# Shaping a nanobody against a DUF2845 protein

A tryptophan on a strand, with hydrophobic side chains and several lysines nearby, marks this site on the DUF2845 domain-containing protein of Catenovulum sediminis. The binder is a 117-residue nanobody.

Target sequence: MHLRLTFLFFLCFIPTSFAEGFRCKTGQFIKTGDTVKDVIAKCGKPDDKSFKYVEVVKRDKVKKLKQIIWIYKPGKFQFEQHLTIYNRKVTAIERGARIK

Starting nanobody: QVQLVESGGGLVQPGGSLRLSCAASRSLDLFYEMGWYRQAPGKERESVASHFSTDSTKYADSVKGRFTISRDNAKNTVYLQMNSLKPEDTAVYYCTTEDLLTGDRSWGQGTQVTVSS

Predicted starting complex, target first:
């Protein structure tokens, strides 16, 4: 009587989800989901702006949506912080170039 | 759709002063940057000054220390105080706004500033 006990150890990879964020020059913290009003109140005017286009499908048609990017430069030797703005909220924060 | 009306231009002697005003047609929220550009004959339009808040003002190198931009939100108006005027400041001065949420820019019609003896 051969009892084969196969123990499948399933390592559930739990993705660690950090709220993407940074501290601006005022020392205040910005994270995804913050409103543009909160960003201005905490950090002031962005240091620079750019935009990107994203494709979305509406009613079986592909449309390009323009999204503005707010760029913050927190300090020397830190990274530029690129904030994607959509519907008056920060939807993404990405690091850009190192500030020299 | 923001309409901008400049005033306060004119003829002034070198070393003199002028104050330009720019009234916006409606209240602008905290997401608008206001400023001044100028265009001299035969030259491209250039930025002179911009204002978002007291801590977020910028000046062209050629006007630093002589020009001061300020904003009166209650009047929806931006001002350019121009001191120690020089002949090279002669230009049409344009008020401008930029919506920081869209990148859209609006322009006034311009006011002439002439600095000559």
């Amino acid at each position: 009587m051969h009892l084969r006990l196969t123990f499948l150890f399933f390592l559930c990879f739990i993705p660690t989800s950090f709220a993407e964020g940074f501290r601006c020059k005022t020392g205040q913290f910005i994270k995804t989901g913050d409103t543009v009003k909160d960003v201005i109140a905490k950090c002031g005017k962005p240091d620079d702006k750019s935009f990107k286009y994203v494709e979305v499908v509406k009613r079986d048609k592909v449309k390009k949506l323009k999204q503005i990017i707010w760029i913050y430069k927190p300090g020397k030797f830190q990274f530029e912080q690129h904030l994607t703005i959509y519907n008056r909220k920060v939807t993404a924060i990405e690091r850009g170039a190192r500030i020299k | 759709q923001v309409q901008l009306v400049e005033s306060g231009g004119g003829l002034v002697q070198p070393g003199g002063s002028l104050r330009l005003s720019c009234a916006a047609s409606r209240s602008l929220d905290l997401f608008y940057e206001m400023g001044w550009y100028r265009q001299a004959p035969g030259k491209e339009r250039e930025s002179v000054a911009s204002h978002f808040s007291t801590d977020s003002t910028k000046y062209a190198d050629s006007v630093k220390g002589r020009f001061t931009i300020s904003r009166d939100n209650a009047k929806n108006t931006v001002y350019l105080q121009m001191n120690s005027l020089k002949p090279e400041d002669t230009a049409v001065y344009y008020c401008t706004t930029e919506d920081l949420l869209t990148g859209d820019r609006s322009w006034g019609q311009g006011t002439q500033v002439t600095v000559s003896s």

All structures and outcomes here are computed, with no experiment behind them. Each candidate is built from and compared with the reference, the best design so far. Numbering runs sequentially along each chain and follows no antibody scheme.

## E33I and L100F

The binder's Glu33 forms a salt bridge with target Lys45, while its Leu100 touches target Lys45 and Lys49. Should we expect E33I with L100F to change binding?

Yes, much for the worse in the prediction, which finds no reliable pose. Losing the salt bridge may contribute.

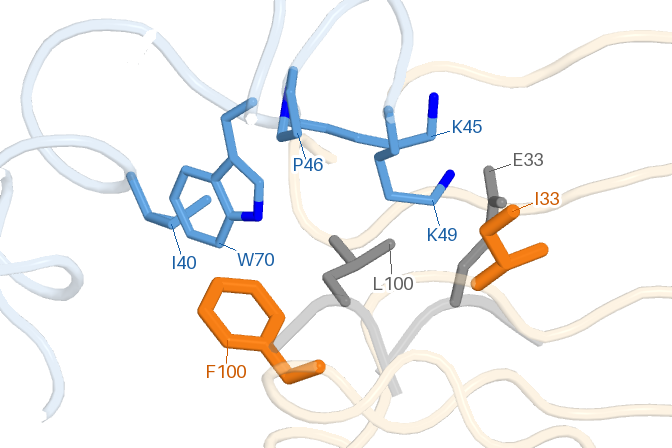
L100F and E33I overlaid on the reference pose, with old side chains gray, new ones orange and target residues, including Lys45 and Trp70, blue. The close-ups each come from a single predicted structure, whose polar contacts are dashed; the text follows the consensus of the predictions, so the two can differ.

## F52Y and G103L

In CDR2, Phe52 rests against target Ile40 and Lys45; in CDR3, Gly103 grazes target Ile68. Would you expect F52Y with G103L to loosen the hold?

No, the predicted hold is about the same, and the reference stays. Leu103 reaches target Lys49, Ser50, Phe51 and Ile68, but Tyr52 loses Ile40, so gain and loss may cancel.

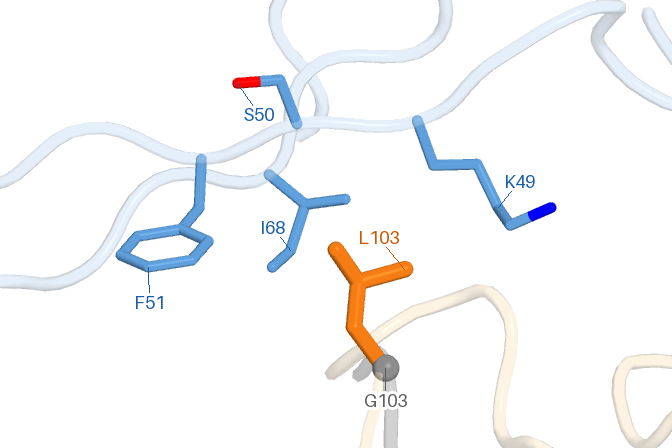
G103L beside target Lys49, Ser50, Phe51 and Ile68.

## T54L and L100F

The binder's Thr54 has no steady contact, while Leu100 meets the two target lysines and makes a backbone hydrogen bond to target Trp70. Do T54L and L100F destabilize the association?

No, the modelled association becomes more stable, and this candidate becomes the reference. Phe100 keeps those contacts and adds packing against target Pro46 and Trp70, plausibly because a ring covers more surface. Leu54 has no steady partner, though neither swap is tested alone.

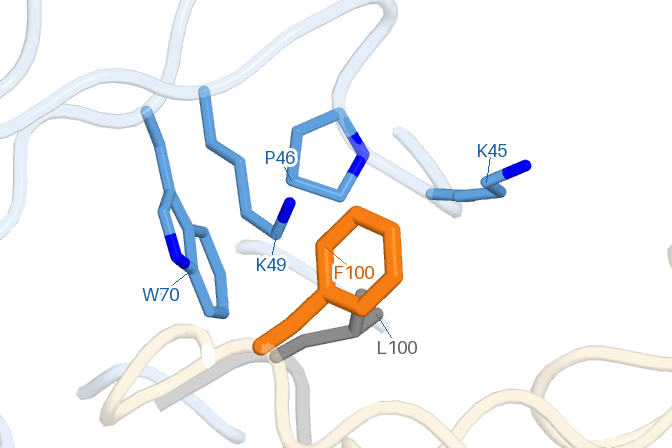
L100F among target Lys45, Pro46, Lys49 and Trp70.

## F31H and F52H

Phe31 in CDR1 now leans on target Arg88, and Phe52 on target Ile40, Lys45 and Pro46. Would F31H with F52H compromise the hold?

Yes, severely: no dependable complex is predicted. Smaller, more polar histidines probably suit this greasy, positively charged surface poorly.

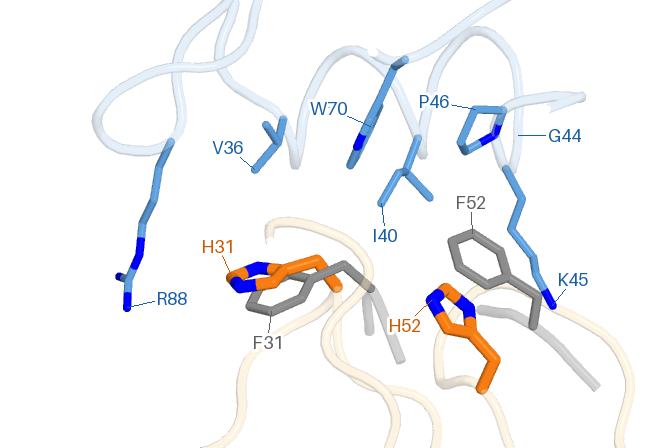
F31H and F52H near target Ile40, Lys45, Pro46 and Arg88.

## F31L and L101A

The binder's Phe31 touches target Arg88, and its Leu101 meets target Val36, Trp70 and Arg88. Does F31L with L101A compromise binding?

Yes, predicted binding weakens. Leu31 finds Val36 and binder Asp99 gains a salt bridge to Arg88, but Ala101 retains only Arg88. Alanine seems too short to cover the hydrophobic patch.

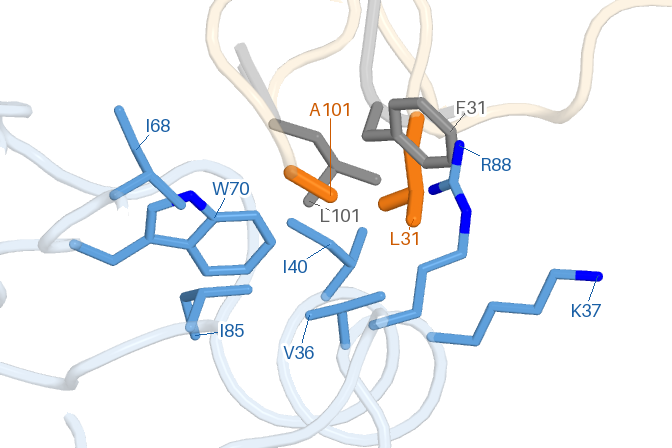
L101A and F31L near target Val36, Trp70 and Arg88.

## F31W and R105I

The binder's Phe31 lies against target Arg88, while its Arg105 has no lasting contact. Are F31W and R105I likely to make the binder stickier?

Yes, it is predicted to be stickier, and both swaps enter the reference. Trp31 spans target Val36, Lys37, Trp70 and Arg88, and binder Leu30 gains Lys37, although binder Asp29 and Leu101 lose Arg88. Ile105 makes no steady contact, so the broader ring is the likelier cause.

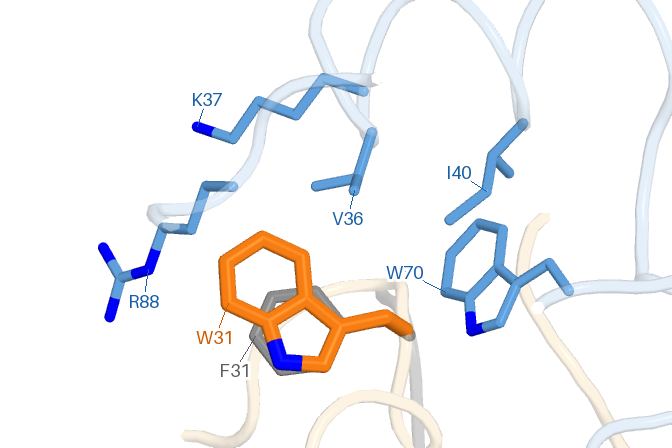
F31W among target Val36, Lys37, Trp70 and Arg88.

## F100E and L101Y

In CDR3, Phe100 covers target Lys45, Pro46, Lys49 and Trp70, and Leu101 meets target Val36 and Trp70. Should we expect F100E with L101Y to leave binding intact?

No, predicted binding is far worse, with no trustworthy pose. Despite the nearby lysines, glutamate probably cannot replace the ring's packing, and tyrosine may crowd leucine's space.

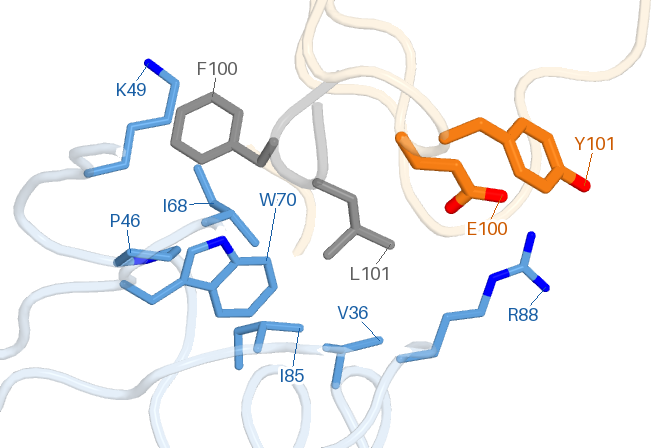
L101Y and F100E overlaid on the reference pose, near target Val36, Lys49 and Trp70.

## D29P and S53M

The binder's Asp29 now lacks a steady partner, and its Ser53 brushes target Ile40. Would you expect D29P with S53M to loosen the hold?

Yes, the modelled hold loosens. Neither new residue settles against the target, and binder Trp31 loses target Lys37, perhaps through a shift in the loops.

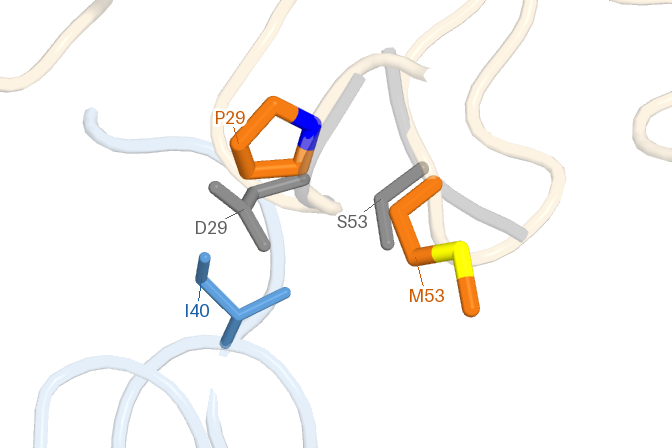
S53M and D29P with target Ile40.

## S53M and K58E

In CDR2, Ser53 skims target Ile40, and Lys58 sits near the like charge of target Lys45. Do S53M and K58E make the association less stable?

Yes, its computed stability falls sharply. Met53 lies against Ile40 and Glu58 forms a salt bridge with Lys45, so the contacts do not explain the loss.

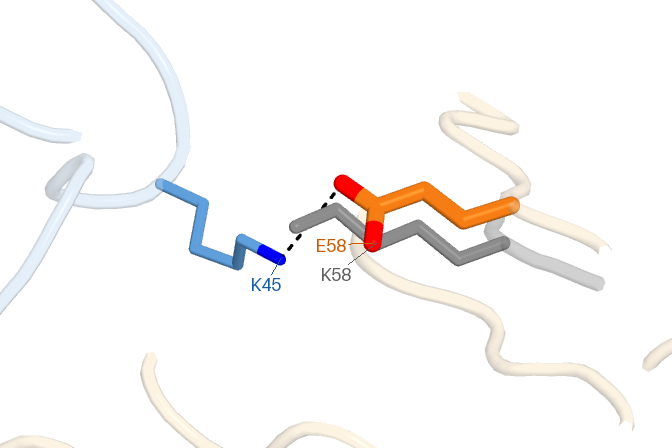
K58E beside target Lys45.

## L30Q and F52Q

The binder's Leu30 touches target Lys37 and Ile40, and its Phe52 covers target Ile40, Lys45 and Pro46. Would L30Q with F52Q compromise the hold?

Yes, the predicted loss is large, and no convincing pose emerges. Two polar amides are probably poor substitutes for the hydrophobic cover around Ile40.

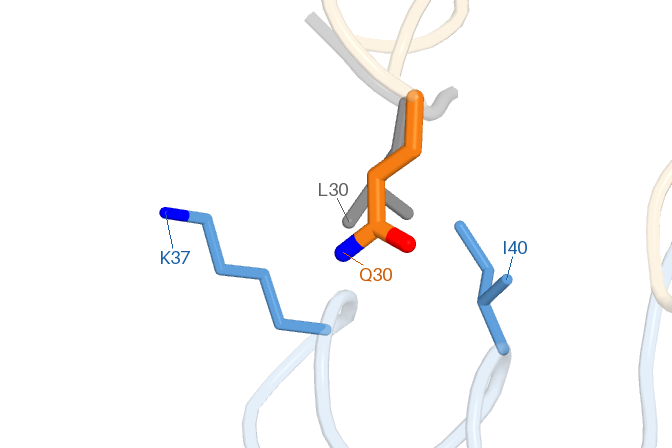
L30Q overlaid on the reference pose, beside target Lys37 and Ile40.

## F52Y and E98D

The binder's Phe52 meets target Ile40, Lys45 and Pro46; its Glu98 both lies along target Lys49 and pairs with its charge. Does F52Y with E98D compromise binding?

Yes, predicted binding drops steeply. Tyr52 again loses Ile40, Asp98 keeps only the salt bridge, and binder Leu101 leaves target Val36 and Trp70. Even conservative swaps can apparently disturb neighboring packing.

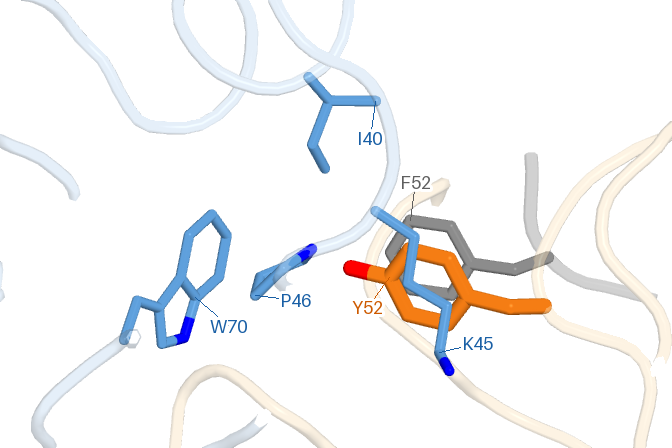
F52Y near target Ile40, Lys45, Pro46 and Trp70.

## W31G and T102S

The binder's Trp31 spans target Val36, Lys37, Trp70 and Arg88, and its Thr102 makes a backbone hydrogen bond to target Lys66. Are W31G and T102S likely to make the binder stickier?

No, it is predicted to be far less sticky. Ser102 preserves the bond, whereas Gly31 merely grazes target Ile40, which points to the missing ring.

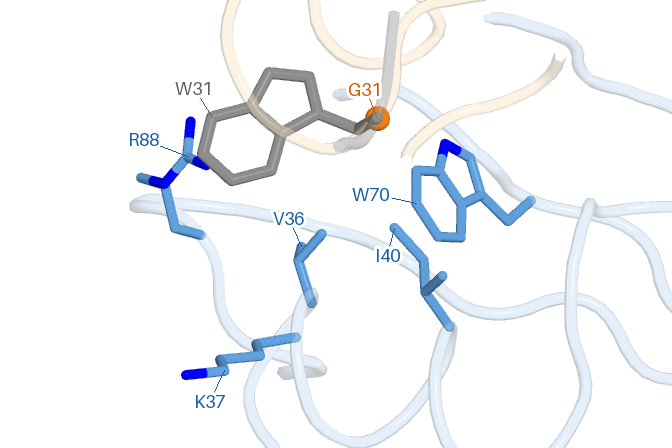
W31G among target Val36, Lys37, Trp70 and Arg88.

## L30A and F52L

The binder's Leu30 and Phe52 both contact Ile40 on the target's helix. Should we expect L30A with F52L to change binding?

Yes, much for the worse, with no reliable complex predicted. Both replacements are hydrophobic but smaller, suggesting that size and shape also matter.

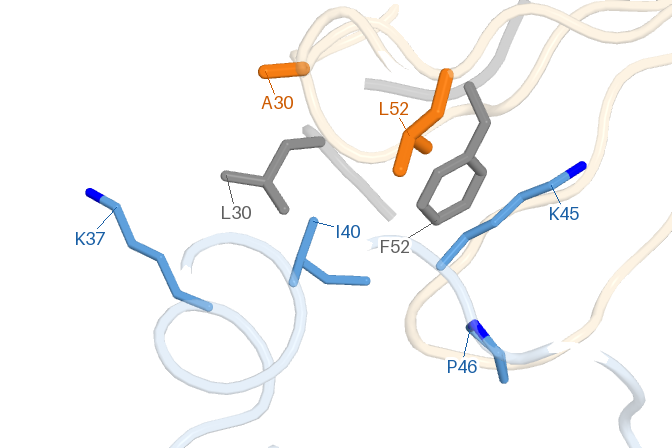
F52L and L30A near target Lys37, Ile40, Lys45 and Pro46.

## D29P and G103L

The binder's Asp29 has no lasting contact, and its Gly103 only brushes target Lys49 and Phe51. Would you expect D29P with G103L to loosen the hold?

No, the predicted hold tightens, making this the new reference. Leu103 covers the target's strand residues Lys49, Ser50, Phe51 and Ile68, and binder Lys58 is no longer close to target Lys45. The added packing probably helps, although Pro29, without a steady contact, might stiffen CDR1.

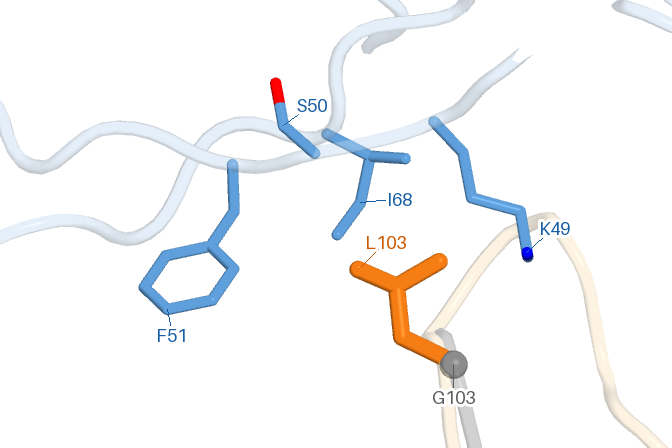
G103L with target Lys49, Ser50, Phe51 and Ile68.

## P29D and F100L

The binder's Pro29 has no steady partner, while its Phe100 rests on target Lys45, Pro46, Lys49 and Trp70. Do P29D and F100L destabilize the association?

Yes, the modelled association is much less stable and lacks a dependable pose. Lost aromatic packing is a plausible cause, perhaps compounded by a looser CDR1.

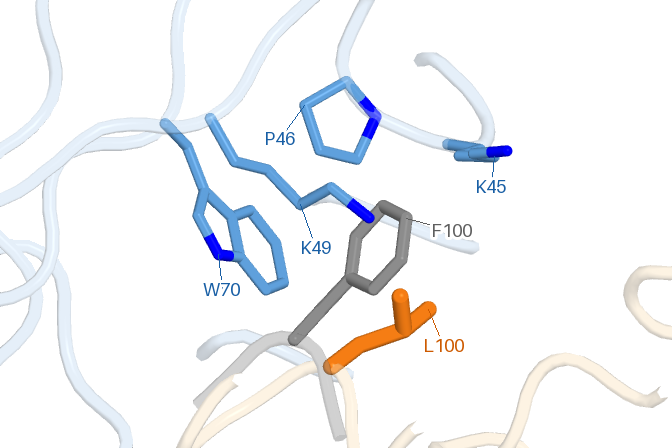
F100L among target Lys45, Pro46, Lys49 and Trp70.

## F52L and S56G

In CDR2, Phe52 covers target Ile40, Lys45 and Pro46, and Ser56 just reaches Lys45. Would F52L with S56G compromise the hold?

Yes, the computed hold is far weaker. Leu52 keeps only Lys45, Gly56 has no steady contact, and binder Leu101 loses target Trp70. Leucine seems unable to bridge the target's helix and loop.

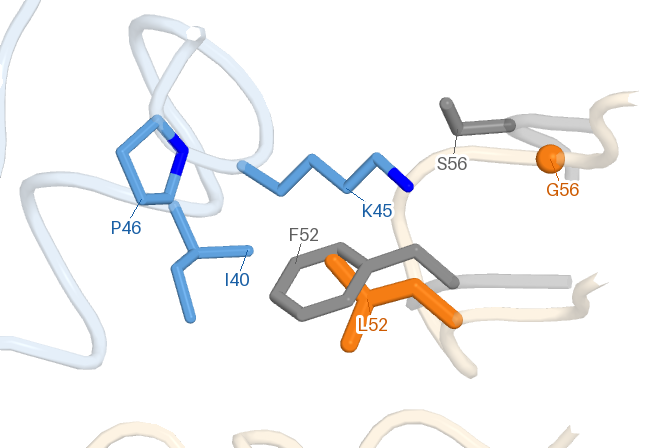
F52L and S56G near target Ile40, Lys45 and Pro46.

## W31V and L103I

The binder's Trp31 touches target Val36, Lys37, Trp70 and Arg88, and its Leu103 lies across the target's strands. Are W31V and L103I likely to make the binder stickier?

No, the prediction is a much less sticky binder. Ile103 keeps leucine's partners, while Val31 gains target Ile40 but loses Lys37 and Arg88. The smaller side chain at 31 is the likelier cause.

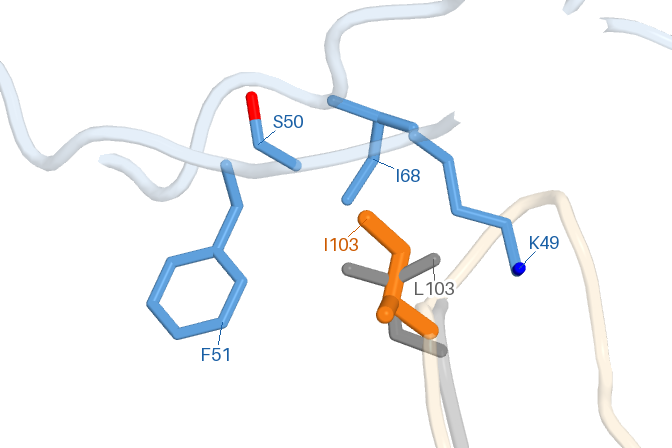
L103I beside target Lys49, Ser50, Phe51 and Ile68.

## L54T and F100L

The binder's Leu54 now contacts target Ile40, and its Phe100 meets target Lys45, Pro46, Lys49 and Trp70. Does L54T with F100L compromise binding?

Yes, predicted binding suffers greatly. Thr54 loses Ile40, Leu100 loses Lys45, and binder Lys58 again approaches that lysine. Thinner packing at both positions may be responsible.

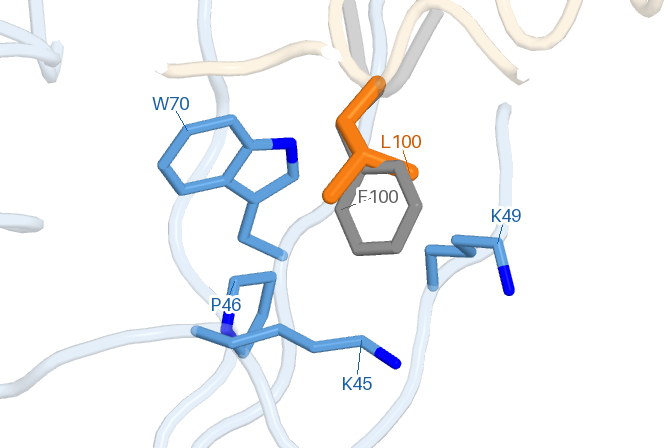
F100L with target Lys45, Pro46, Lys49 and Trp70.

## D29P, F31W, T54L, L100F, G103L and R105I together

The best design overall carries these six swaps and is predicted to bind far better than the starting nanobody, with a confidently modelled interface.

Final sequence: QVQLVESGGGLVQPGGSLRLSCAASRSLPLWYEMGWYRQAPGKERESVASHFSLDSTKYADSVKGRFTISRDNAKNTVYLQMNSLKPEDTAVYYCTTEDFLTLDISWGQGTQVTVSS

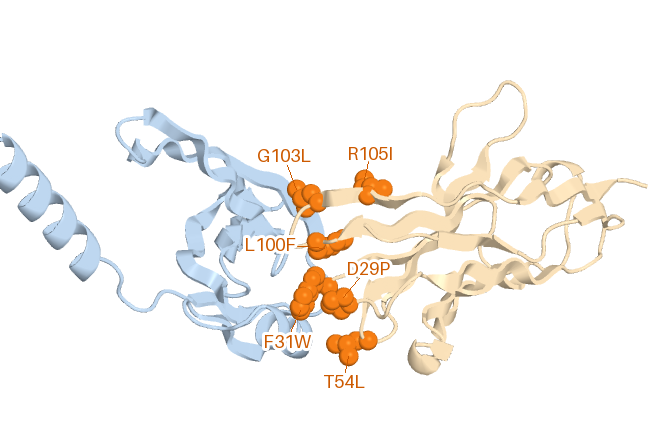
The whole final complex, target pale blue and binder pale orange, with side chains that differ from the start as orange spheres.

## What this target wants from a binder

The predictions favor three aromatic anchors on the binder: tryptophan at 31 over target Val36, Lys37, Trp70 and Arg88; phenylalanine at 52 across target Ile40, Lys45 and Pro46; and phenylalanine at 100 against target Lys45, Pro46, Lys49 and Trp70. Lysine's long carbon chain offers packing surface as well as a charged tip.

Binder leucines extend this cover, with 30 and 54 at target Ile40, 101 at Val36 and Trp70, and 103 at Phe51 and Ile68. Binder Glu33 and Glu98 pair with target Lys45 and Lys49, though an extra salt bridge does not guarantee a predicted gain.

The predictions disfavor smaller or more polar anchors, shortening binder Leu30 or Leu101, and both candidates carrying Met53. Because every swap comes paired with another, these preferences for single positions remain inferences.